# An antibody Fv against a Campylobacterales phage tail protein

Target, a phage tail protein or one domain of it: MKKITINGKEVTVREPKVRDMRAVAHHASEEDKEVHLIANLTGMSVDEIDDLSVQDYKKLQKELHDFLA

Starting antibody Fv: VH: QVQLVQSGAEVKKPGASVKVSCKVSGYTITDYDIHWVRQAPGKGLEWMGGFYPLLDETIYAQKFQGRVTMTEDTSTDTAYMELSSLRSEDTAVYYCATRGGGFGLPRGLGPWGRGTLVTVSS VL: QSALTQPPSASGSPGQSVTISCTGTSSVLDLLATYSWYQQHPGKAPKLMIYEDSKRPSGVPDRFSGSKSGNTASLTVSGLQAEDEADYYCSSSKLVASPIVFGTGTKVTVL

This is the structural model for those sequences.
């Protein structure tokens, strides 16, 4: 579990589980898999993620990458 | 129309280094991932590494870690791949290729440069 | 890193269909993989034919189709033409920024 600041708020990023991978495997694009995986791990909606600055999105992306490395 | 123009063929001796260039025209180099893929004569494609603008970092294939450096010059829209400590098995055609940064752009590798033949012989 | 496994060759007569397989590992991370396919004629750079398992870039004929089932991706070339004789490579990547893995390659011959 990791805590980071997104849009001025603390967001908790949960460690991925196998269930999380299965839940997003049906999405066709890498972007859709990634956004939905981040949504599951943070409790954010896809709309909230789509409204993030690119800089804030990269923070979430980097945490996901670190978990899956 | 995106074009990738690579530097010319090179002949090197074992132990030397080679630096291949890839000039991108038709768009800004930072909008796309830039990847390097090599192909030894009669062999398959081998990914060497790439720059990922979304992460602002370069990721190298483990096989080449420590021998390869990939850089770019945004003022000339040119990417570079430098491979050191050359061996005869490094004889190959070296390709650069672009990959869309996402969000509606194709995520496969294309377009590709025409390739740069590097021959390593004693 | 392990290459994706492809048959070394495949062949068909003009007008027939050829299907090429591309098999990855069974690891959990491969659930996130997307697959691409490349055509390469002798002396030429590869050309992207399929990305994200089944999508065709602009300019690629619809007789080229891709699919995925489990850890196996497939390329089908229907209505085989002489110009389809080439080497074909699959590749995989996971998520937006991950290493790219190429397949071992398949030489397609049109008889």
């Amino acid at each position: 579990m990791k805590k980071i600041t997104i849009n001025g708020k603390e967001v908790t990023v949960r460690e991925p589980k196998v269930r999380d991978m299965r839940a997003v495997a049906h999405h066709a694009s890498e972007e859709d898999k990634e956004v939905h995986l981040i949504a599951n791990l943070t409790g954010m909606s896809v709309d909230e993620i789509d409204d993030l600055s690119v800089q804030d999105y990269k923070k979430l992306q980097k945490e996901l990458h670190d978990f899956l490395a | 129309q995106v074009q990738l123009v690579q530097s010319g063929a090179e002949v090197k001796k074992p132990g030397a280094s080679v630096k291949v260039s890839c000039k991108v025209s038709g768009y800004t180099i930072t909008d796309y991932d830039i990847h390097w893929v090599r192909q030894a004569p009669g062999k398959g494609l081998e990914w060497m590494g790439g720059f990922y603008p979304l992460l602002d970092e370069t990721i190298y294939a483990q096989k080449f870690q420590g021998r390869v450096t990939m850089t770019e010059d945004t003022s000339t829209d040119t990417a570079y791949m430098e491979l050191s400590s050359l061996r005869s098995e490094d004889t190959a055609v070296y390709y650069c290729a672009t990959r869309g940064g996402g969000f509606g752009l194709p995520r496969g590798l294309g377009p590709w440069g025409r390739g740069t033949l590097v021959t390593v012989s004693s | 890193q392990s290459a994706l496994t492809q048959p070394p060759s495949a062949s068909g007569s003009p007008g027939q269909s050829v299907t090429i397989s591309c098999t990855g590992t069974s690891s959990v991370l491969d659930l996130l993989a997307t697959y691409s396919w490349y055509q390469q004629h002798p002396g030429k750079a590869p050309k992207l034919m399929i990305y994200e398992d089944s999508k065709r870039p602009s300019g690629v004929p619809d007789r080229f189709s891709g699919s995925k089932s489990g850890n196996t991706a497939s390329l089908t070339v229907s209505g085989l033409q002489a110009e389809d004789e080439a080497d074909y490579y699959c590749s995989s990547s996971k998520l937006v920024a991950s290493p790219i893995v190429f397949g071992t390659g398949t030489k397609v011959t049109v008889l």

The site was largely helical. The target offered a nonpolar stretch around Val18 and Met21, a charged one comprising Glu30, Glu31, Lys33 and Glu34, and a helix running from Val54 to Leu68. Antibody residues are marked HC (heavy chain) or LC (light chain) and numbered sequentially along each chain; unmarked residues belong to the target.

Every structure and outcome here reflects a computational prediction of the interface, not an experiment. Each candidate was built on the running best and compared with it.

## LC Leu31Ile and LC Ser93Tyr

LC Leu31, in CDR-L1, lay against Met21 and Arg22, while LC Ser93, in CDR-L3, hydrogen-bonded to Glu30. The candidate carrying isoleucine and tyrosine at these positions was inferior by the score, and the starting design stayed. No reliable pose emerged. Tyrosine may have been too large to reach Glu30 as serine had, or the earlier branching of isoleucine may have spoiled the packing.

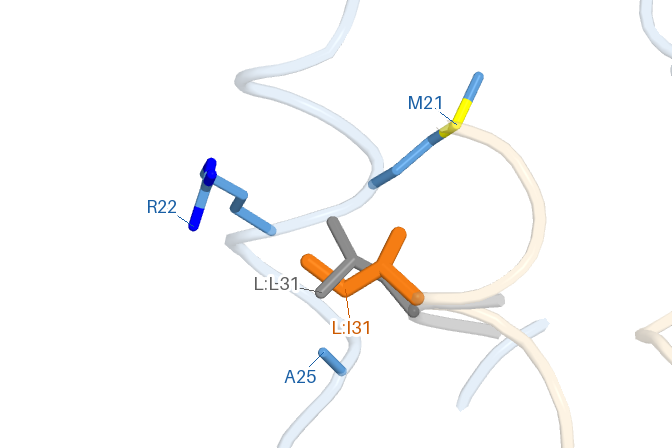
LC Leu31Ile beside Met21, Arg22 and Ala25, with the old side chain gray, the new one orange and target residues blue. These views use one predicted model apiece and draw its polar contacts as dashes; the description keeps to bonds found in a majority of the models.

## HC Pro53Arg and HC Leu54Lys

In CDR-H2, HC Pro53 grazed Lys58, and HC Leu54 rested on Gln61 while its backbone hydrogen-bonded to Lys58. With both made basic, computed binding went up, and this became the running best.

The new contacts hardly explained the gain: HC Arg53 found no lasting partner, and HC Lys54 only brushed Val54. Elsewhere, LC Thr34 traded its hydrogen bond to Glu30 for bonds to Lys33 and the Ala28 backbone.

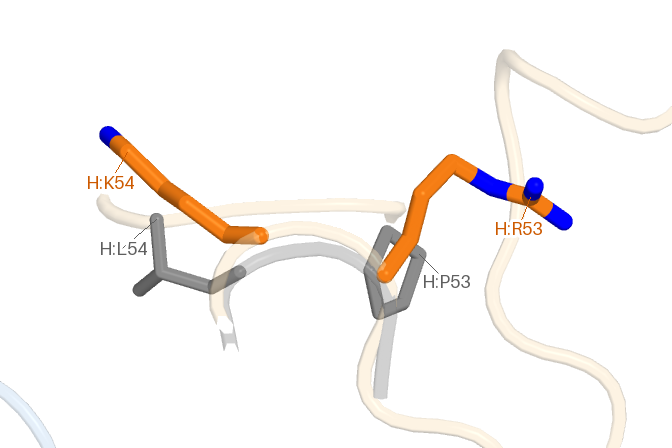
HC Pro53Arg and HC Leu54Lys, with the earlier binder laid onto the new pose.

## HC Arg99Gly and LC Leu95Phe

HC Arg99, in CDR-H3, formed a salt bridge with Glu30. LC Leu95, in CDR-L3, fitted against Lys33, Glu34 and Leu64. The two substitutions were predicted to be very harmful and were dropped. The complex could not be placed with confidence. Glycine removed a charge partner for Glu30, and a rigid ring may not have fitted the leucine's space; either could have been responsible.

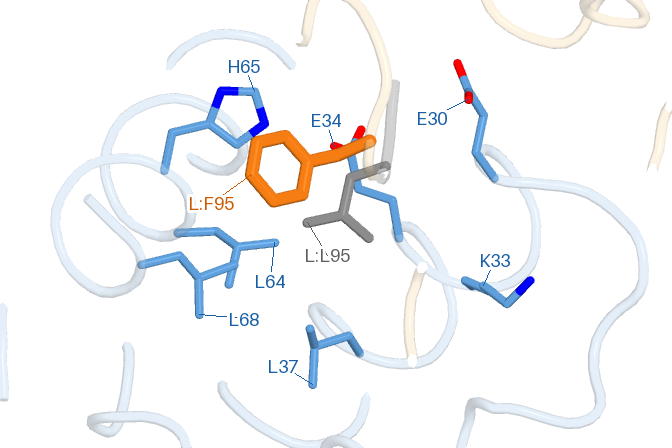
LC Leu95Phe among target residues including Lys33, Glu34 and Leu64.

## HC Asp56Glu and HC Phe103Leu

HC Asp56 just reached Lys58, and HC Phe103, in CDR-H3, had no consistent target contact. Lengthening the acid and shrinking the hydrophobe was predicted to be harmless, leaving the running best in place. HC Glu56 remained marginal and HC Leu103 unengaged, suggesting that neither position bore much load.

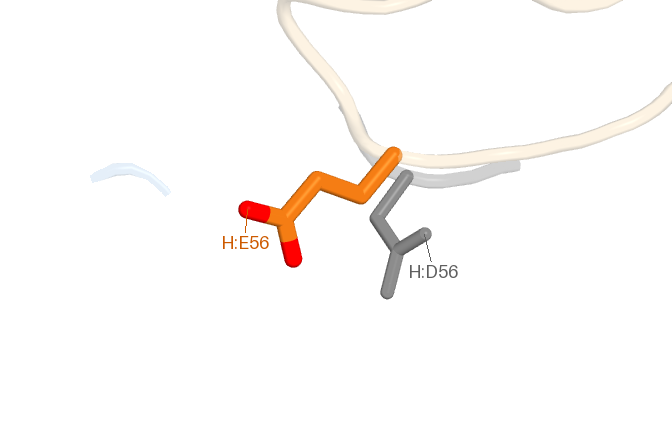
A close view of HC Asp56Glu.

## HC Asp56Ser and HC Phe103Trp

The same peripheral residues were next replaced by serine and tryptophan. Computed binding stayed about level, and neither was kept. HC Ser56 still skimmed Lys58, so the negative charge seemed dispensable. HC Trp103 now leaned on Glu31, but an added contact did not amount to an improvement.

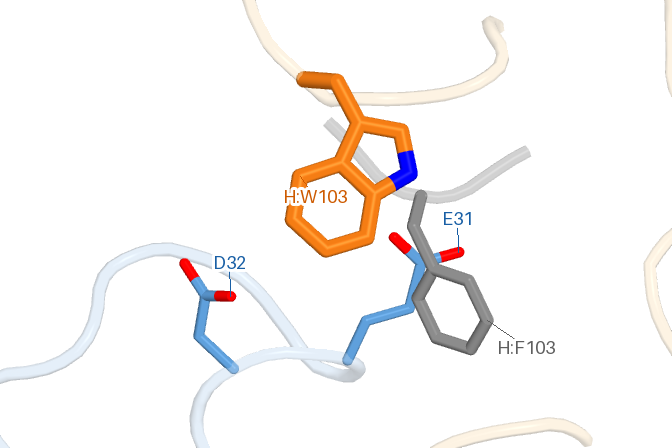
HC Phe103Trp near Glu31 and Asp32.

## HC Leu55Asp and LC Ala33Asp

HC Leu55 packed against Tyr57 and Lys58, and its backbone hydrogen-bonded to Lys58. LC Ala33 made a backbone hydrogen bond to Lys33. With aspartate at both positions, computed binding fell steeply, no dependable pose remained, and the candidate was discarded.

Nearby lysines might seem to invite acids. However, the stem of a lysine is nonpolar, and covering it or a tyrosine ring with a carboxylate carries a desolvation cost, which may have mattered here.

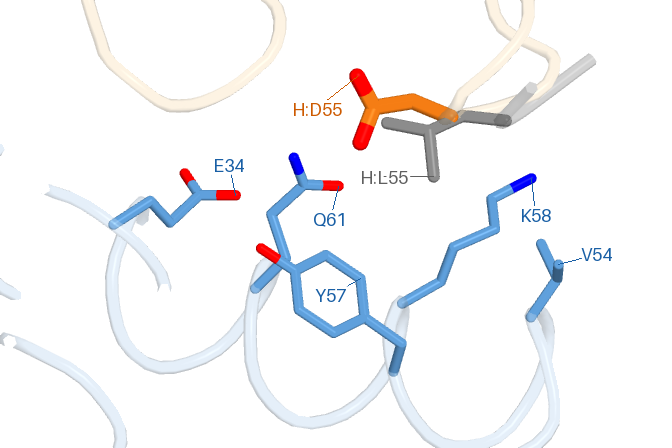
HC Leu55Asp near Val54, Tyr57, Lys58 and Gln61.

## HC Gly102Leu and LC Leu32Met

HC Gly102 had no stable hold on the target, whereas LC Leu32 sat against Met21 and Leu37. The candidate with leucine and methionine in their places was far inferior by the score and was set aside.

HC Leu102 reached Glu31, and LC Met32 added Val24 and Lys33 to the leucine's partners. Meanwhile, LC Leu95 lost Glu34 and Leu64 and met His65 instead. The new contacts may have come at the price of dislodging better packing.

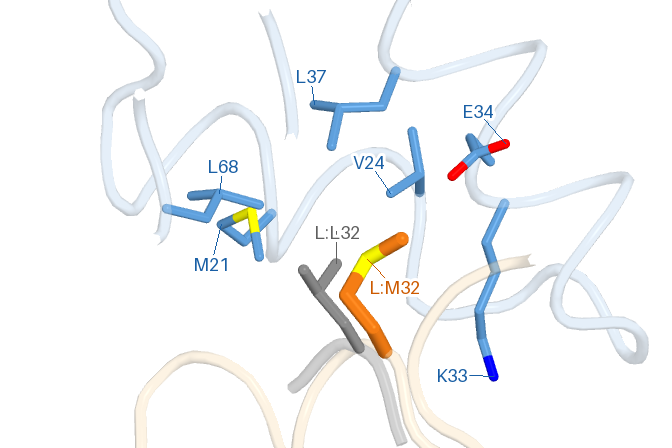
LC Leu32Met among target residues including Met21, Val24, Lys33 and Leu37.

## HC Arg107Lys and LC Ser93Asn

HC Arg107 formed a salt bridge with Glu31, and LC Ser93 still hydrogen-bonded to Glu30. These conservative substitutions were predicted to be helpful and entered the running best.

HC Lys107 kept the salt bridge and also packed against Glu30, while LC Asn93 preserved the hydrogen bond. LC Leu31 gained contact with Arg22, and LC Thr34 let go of Lys33. The pair probably refined the fit around the glutamates while retaining complementary chemistry. At LC position 93, this and the tyrosine result were consistent with a need for a compact donor.

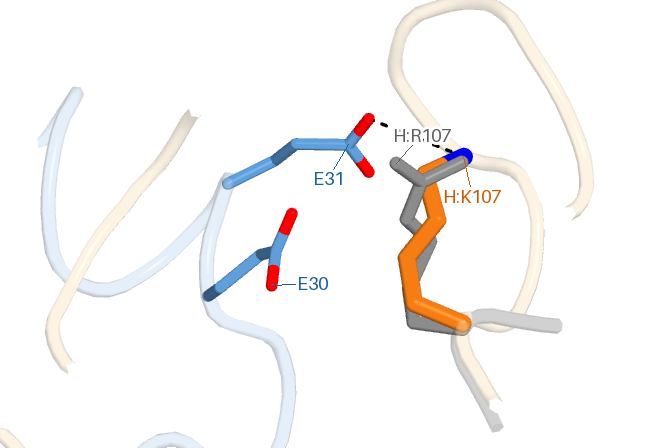
HC Arg107Lys beside Glu30 and Glu31.

## HC Asp56Phe and HC Leu105Pro

HC Asp56 remained at the fringe of Lys58, and HC Leu105 made no sustained contact. When they became phenylalanine and proline, computed binding went down, so the running best stood. Neither new residue engaged the target appreciably, and HC Phe103 lost a contact it had acquired with Glu31. Proline may have constrained CDR-H3, though the contacts left the cause uncertain.

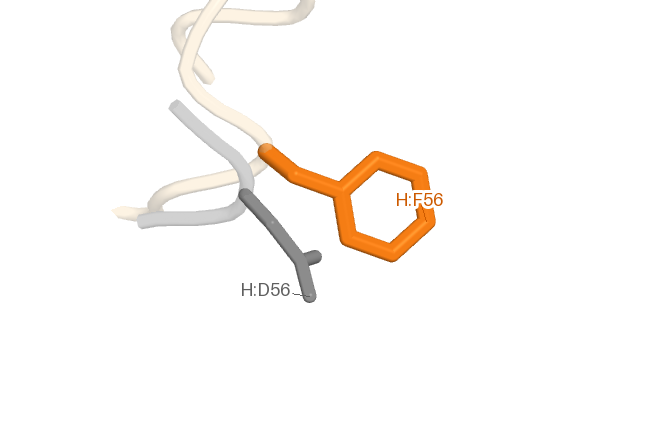
A close view of HC Asp56Phe.

## HC Phe103Arg and LC Leu95Thr

In the running best, HC Phe103 touched Glu31 and LC Leu95 lay against Lys33, Glu34 and Leu64. Substituting arginine and threonine proved far inferior by the score, and both were abandoned. No convincing pose was found. Since HC position 103 had tolerated other changes, albeit uncharged ones, suspicion fell more on threonine, which is shorter and more polar than leucine.

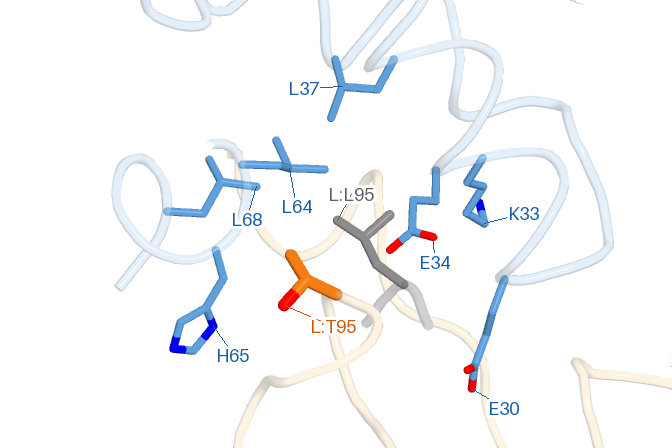
LC Leu95Thr near Lys33, Glu34, Leu37 and Leu64.

## HC Leu55Phe and HC Leu105Arg

HC Leu55 now held only Lys58, through packing and a backbone hydrogen bond, and HC Leu105 was still unengaged. The candidate with phenylalanine and arginine was superior by the score and became the running best.

HC Phe55 kept the hydrogen bond and spread across Val54, Tyr57 and Lys58. HC Arg105 found no steady partner, and the contacts of HC Phe103 with Glu31 and LC Thr34 with Ala28 disappeared. The ring's broader nonpolar coverage was the likelier source of the gain, although it was not tested alone.

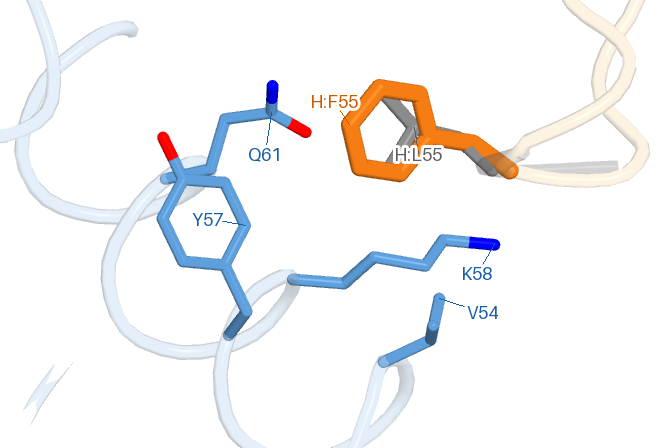
HC Leu55Phe beside Val54, Tyr57, Lys58 and Gln61.

## LC Leu95Tyr and LC Val96Thr

LC Leu95 occupied its usual place against Lys33, Glu34 and Leu64. Its neighbor LC Val96 packed along Glu30, Glu31 and Glu34, with a backbone hydrogen bond to Glu34. Giving both positions hydroxyl-bearing residues sent computed binding sharply down, and the running best was retained.

LC Tyr95 shifted to Leu68, LC Thr96 hydrogen-bonded to Glu34 and, through its backbone, to His65, and LC Leu32 lost Leu37. The new polar bonds apparently could not repay the lost packing.

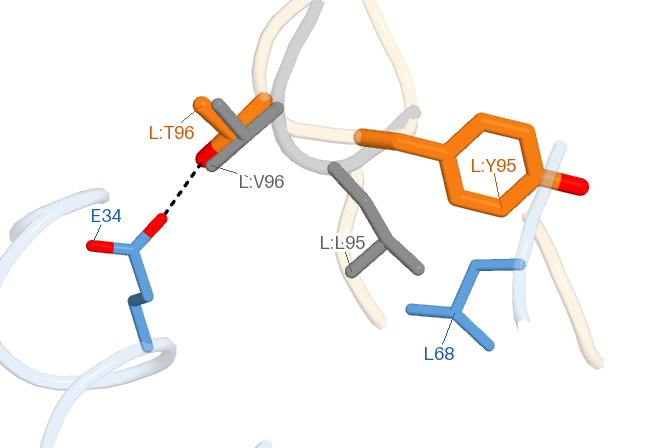
LC Leu95Tyr and LC Val96Thr near Glu34 and Leu68.

## HC Phe55Val and LC Ala33Ile

HC Phe55 covered Val54, Tyr57 and Lys58, while LC Ala33 had only a glancing contact with Lys33. The two β-branched substitutions were predicted to be severely harmful and were not adopted.

The pose shifted. HC Val55 ended up on His65, LC Ile33 had no regular partner, and CDR-L1 lost contacts with Met21, Ala25 and Leu37, despite a new salt bridge between HC Lys54 and Glu34. Valine may have been too small to span the patch, or isoleucine too bulky for its loop.

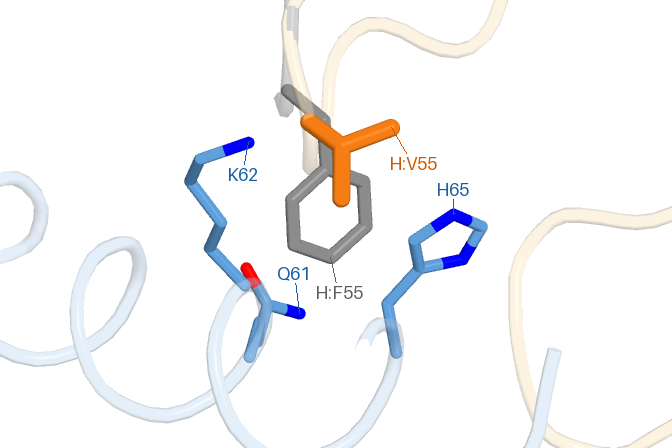
HC Phe55Val near Gln61, Lys62 and His65.

## LC Leu32Met and LC Leu95Phe

LC Leu32 nestled against Met21, Leu37 and Leu68, and LC Leu95 against Lys33, Glu34 and Leu64. Combining these previously tried substitutions drove computed binding far down, so both leucines stayed. The prediction gave no trustworthy pose. Both replacements were hydrophobic, which suggested that shape mattered as well as nonpolar character.

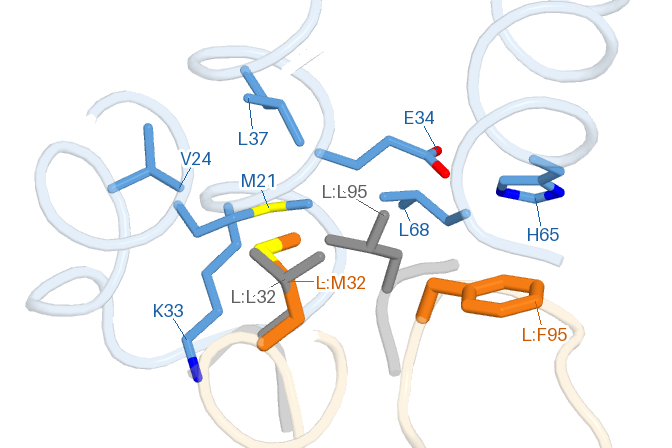
LC Leu32Met and LC Leu95Phe among target residues including Met21, Glu34, Leu37 and Leu68.

## LC Leu95Met and LC Val96Leu

LC Leu95 and LC Val96 together covered Glu30, Glu31, Lys33, Glu34 and Leu64. The candidate with methionine and leucine was greatly inferior by the score and was not carried forward.

LC Met95 kept the leucine's partners and added Glu30, but LC Leu96 left the glutamates for His65 and Leu68. HC Phe55 also lost Tyr57 and Lys58. A slightly larger CDR-L3 may thus have upset packing in both chains.

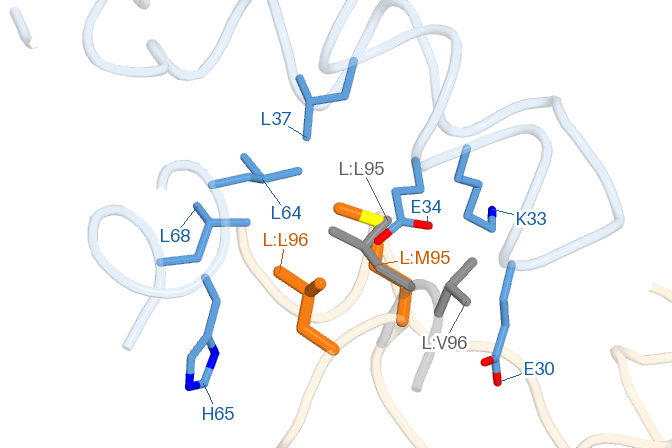
LC Leu95Met and LC Val96Leu near Glu30, Glu34, His65 and Leu68.

## What the target asked of a binder

The best design overall carried HC Pro53Arg, Leu54Lys, Leu55Phe, Leu105Arg and Arg107Lys, together with LC Ser93Asn. It was far superior to the start by the score, with a confidently predicted interface.

Final sequence: VH: QVQLVQSGAEVKKPGASVKVSCKVSGYTITDYDIHWVRQAPGKGLEWMGGFYRKFDETIYAQKFQGRVTMTEDTSTDTAYMELSSLRSEDTAVYYCATRGGGFGRPKGLGPWGRGTLVTVSS VL: QSALTQPPSASGSPGQSVTISCTGTSSVLDLLATYSWYQQHPGKAPKLMIYEDSKRPSGVPDRFSGSKSGNTASLTVSGLQAEDEADYYCSSNKLVASPIVFGTGTKVTVL

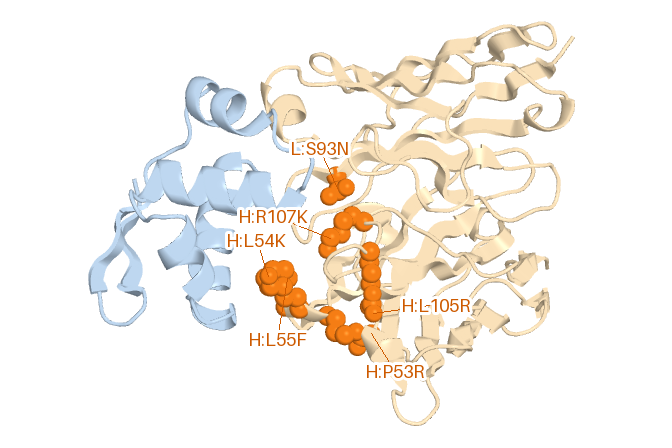
The final complex, with the target pale blue, the binder pale orange and the substituted side chains as orange spheres.

The predictions favored positive and polar partners for the target's glutamates: HC Arg99 and a compact donor such as LC Asn93 at Glu30, and HC Lys107 at Glu31. They also favored a broad hydrophobe, HC Phe55, across Val54, Tyr57 and Lys58. The light chain supplied closely fitted aliphatic packing, with LC Val28, Leu31 and Leu32 around Met21, and LC Leu95 and Val96 around Glu34.

Substitutions came in pairs, so individual blame remained an inference. Still, the predictions argued against replacing LC Leu32, Leu95 or Val96 even with similar residues, enlarging LC Ala33, or putting a small or acidic residue at HC position 55. HC positions 56 and 103 tolerated some variation, but extra contacts were no guide to improvement when established packing was lost.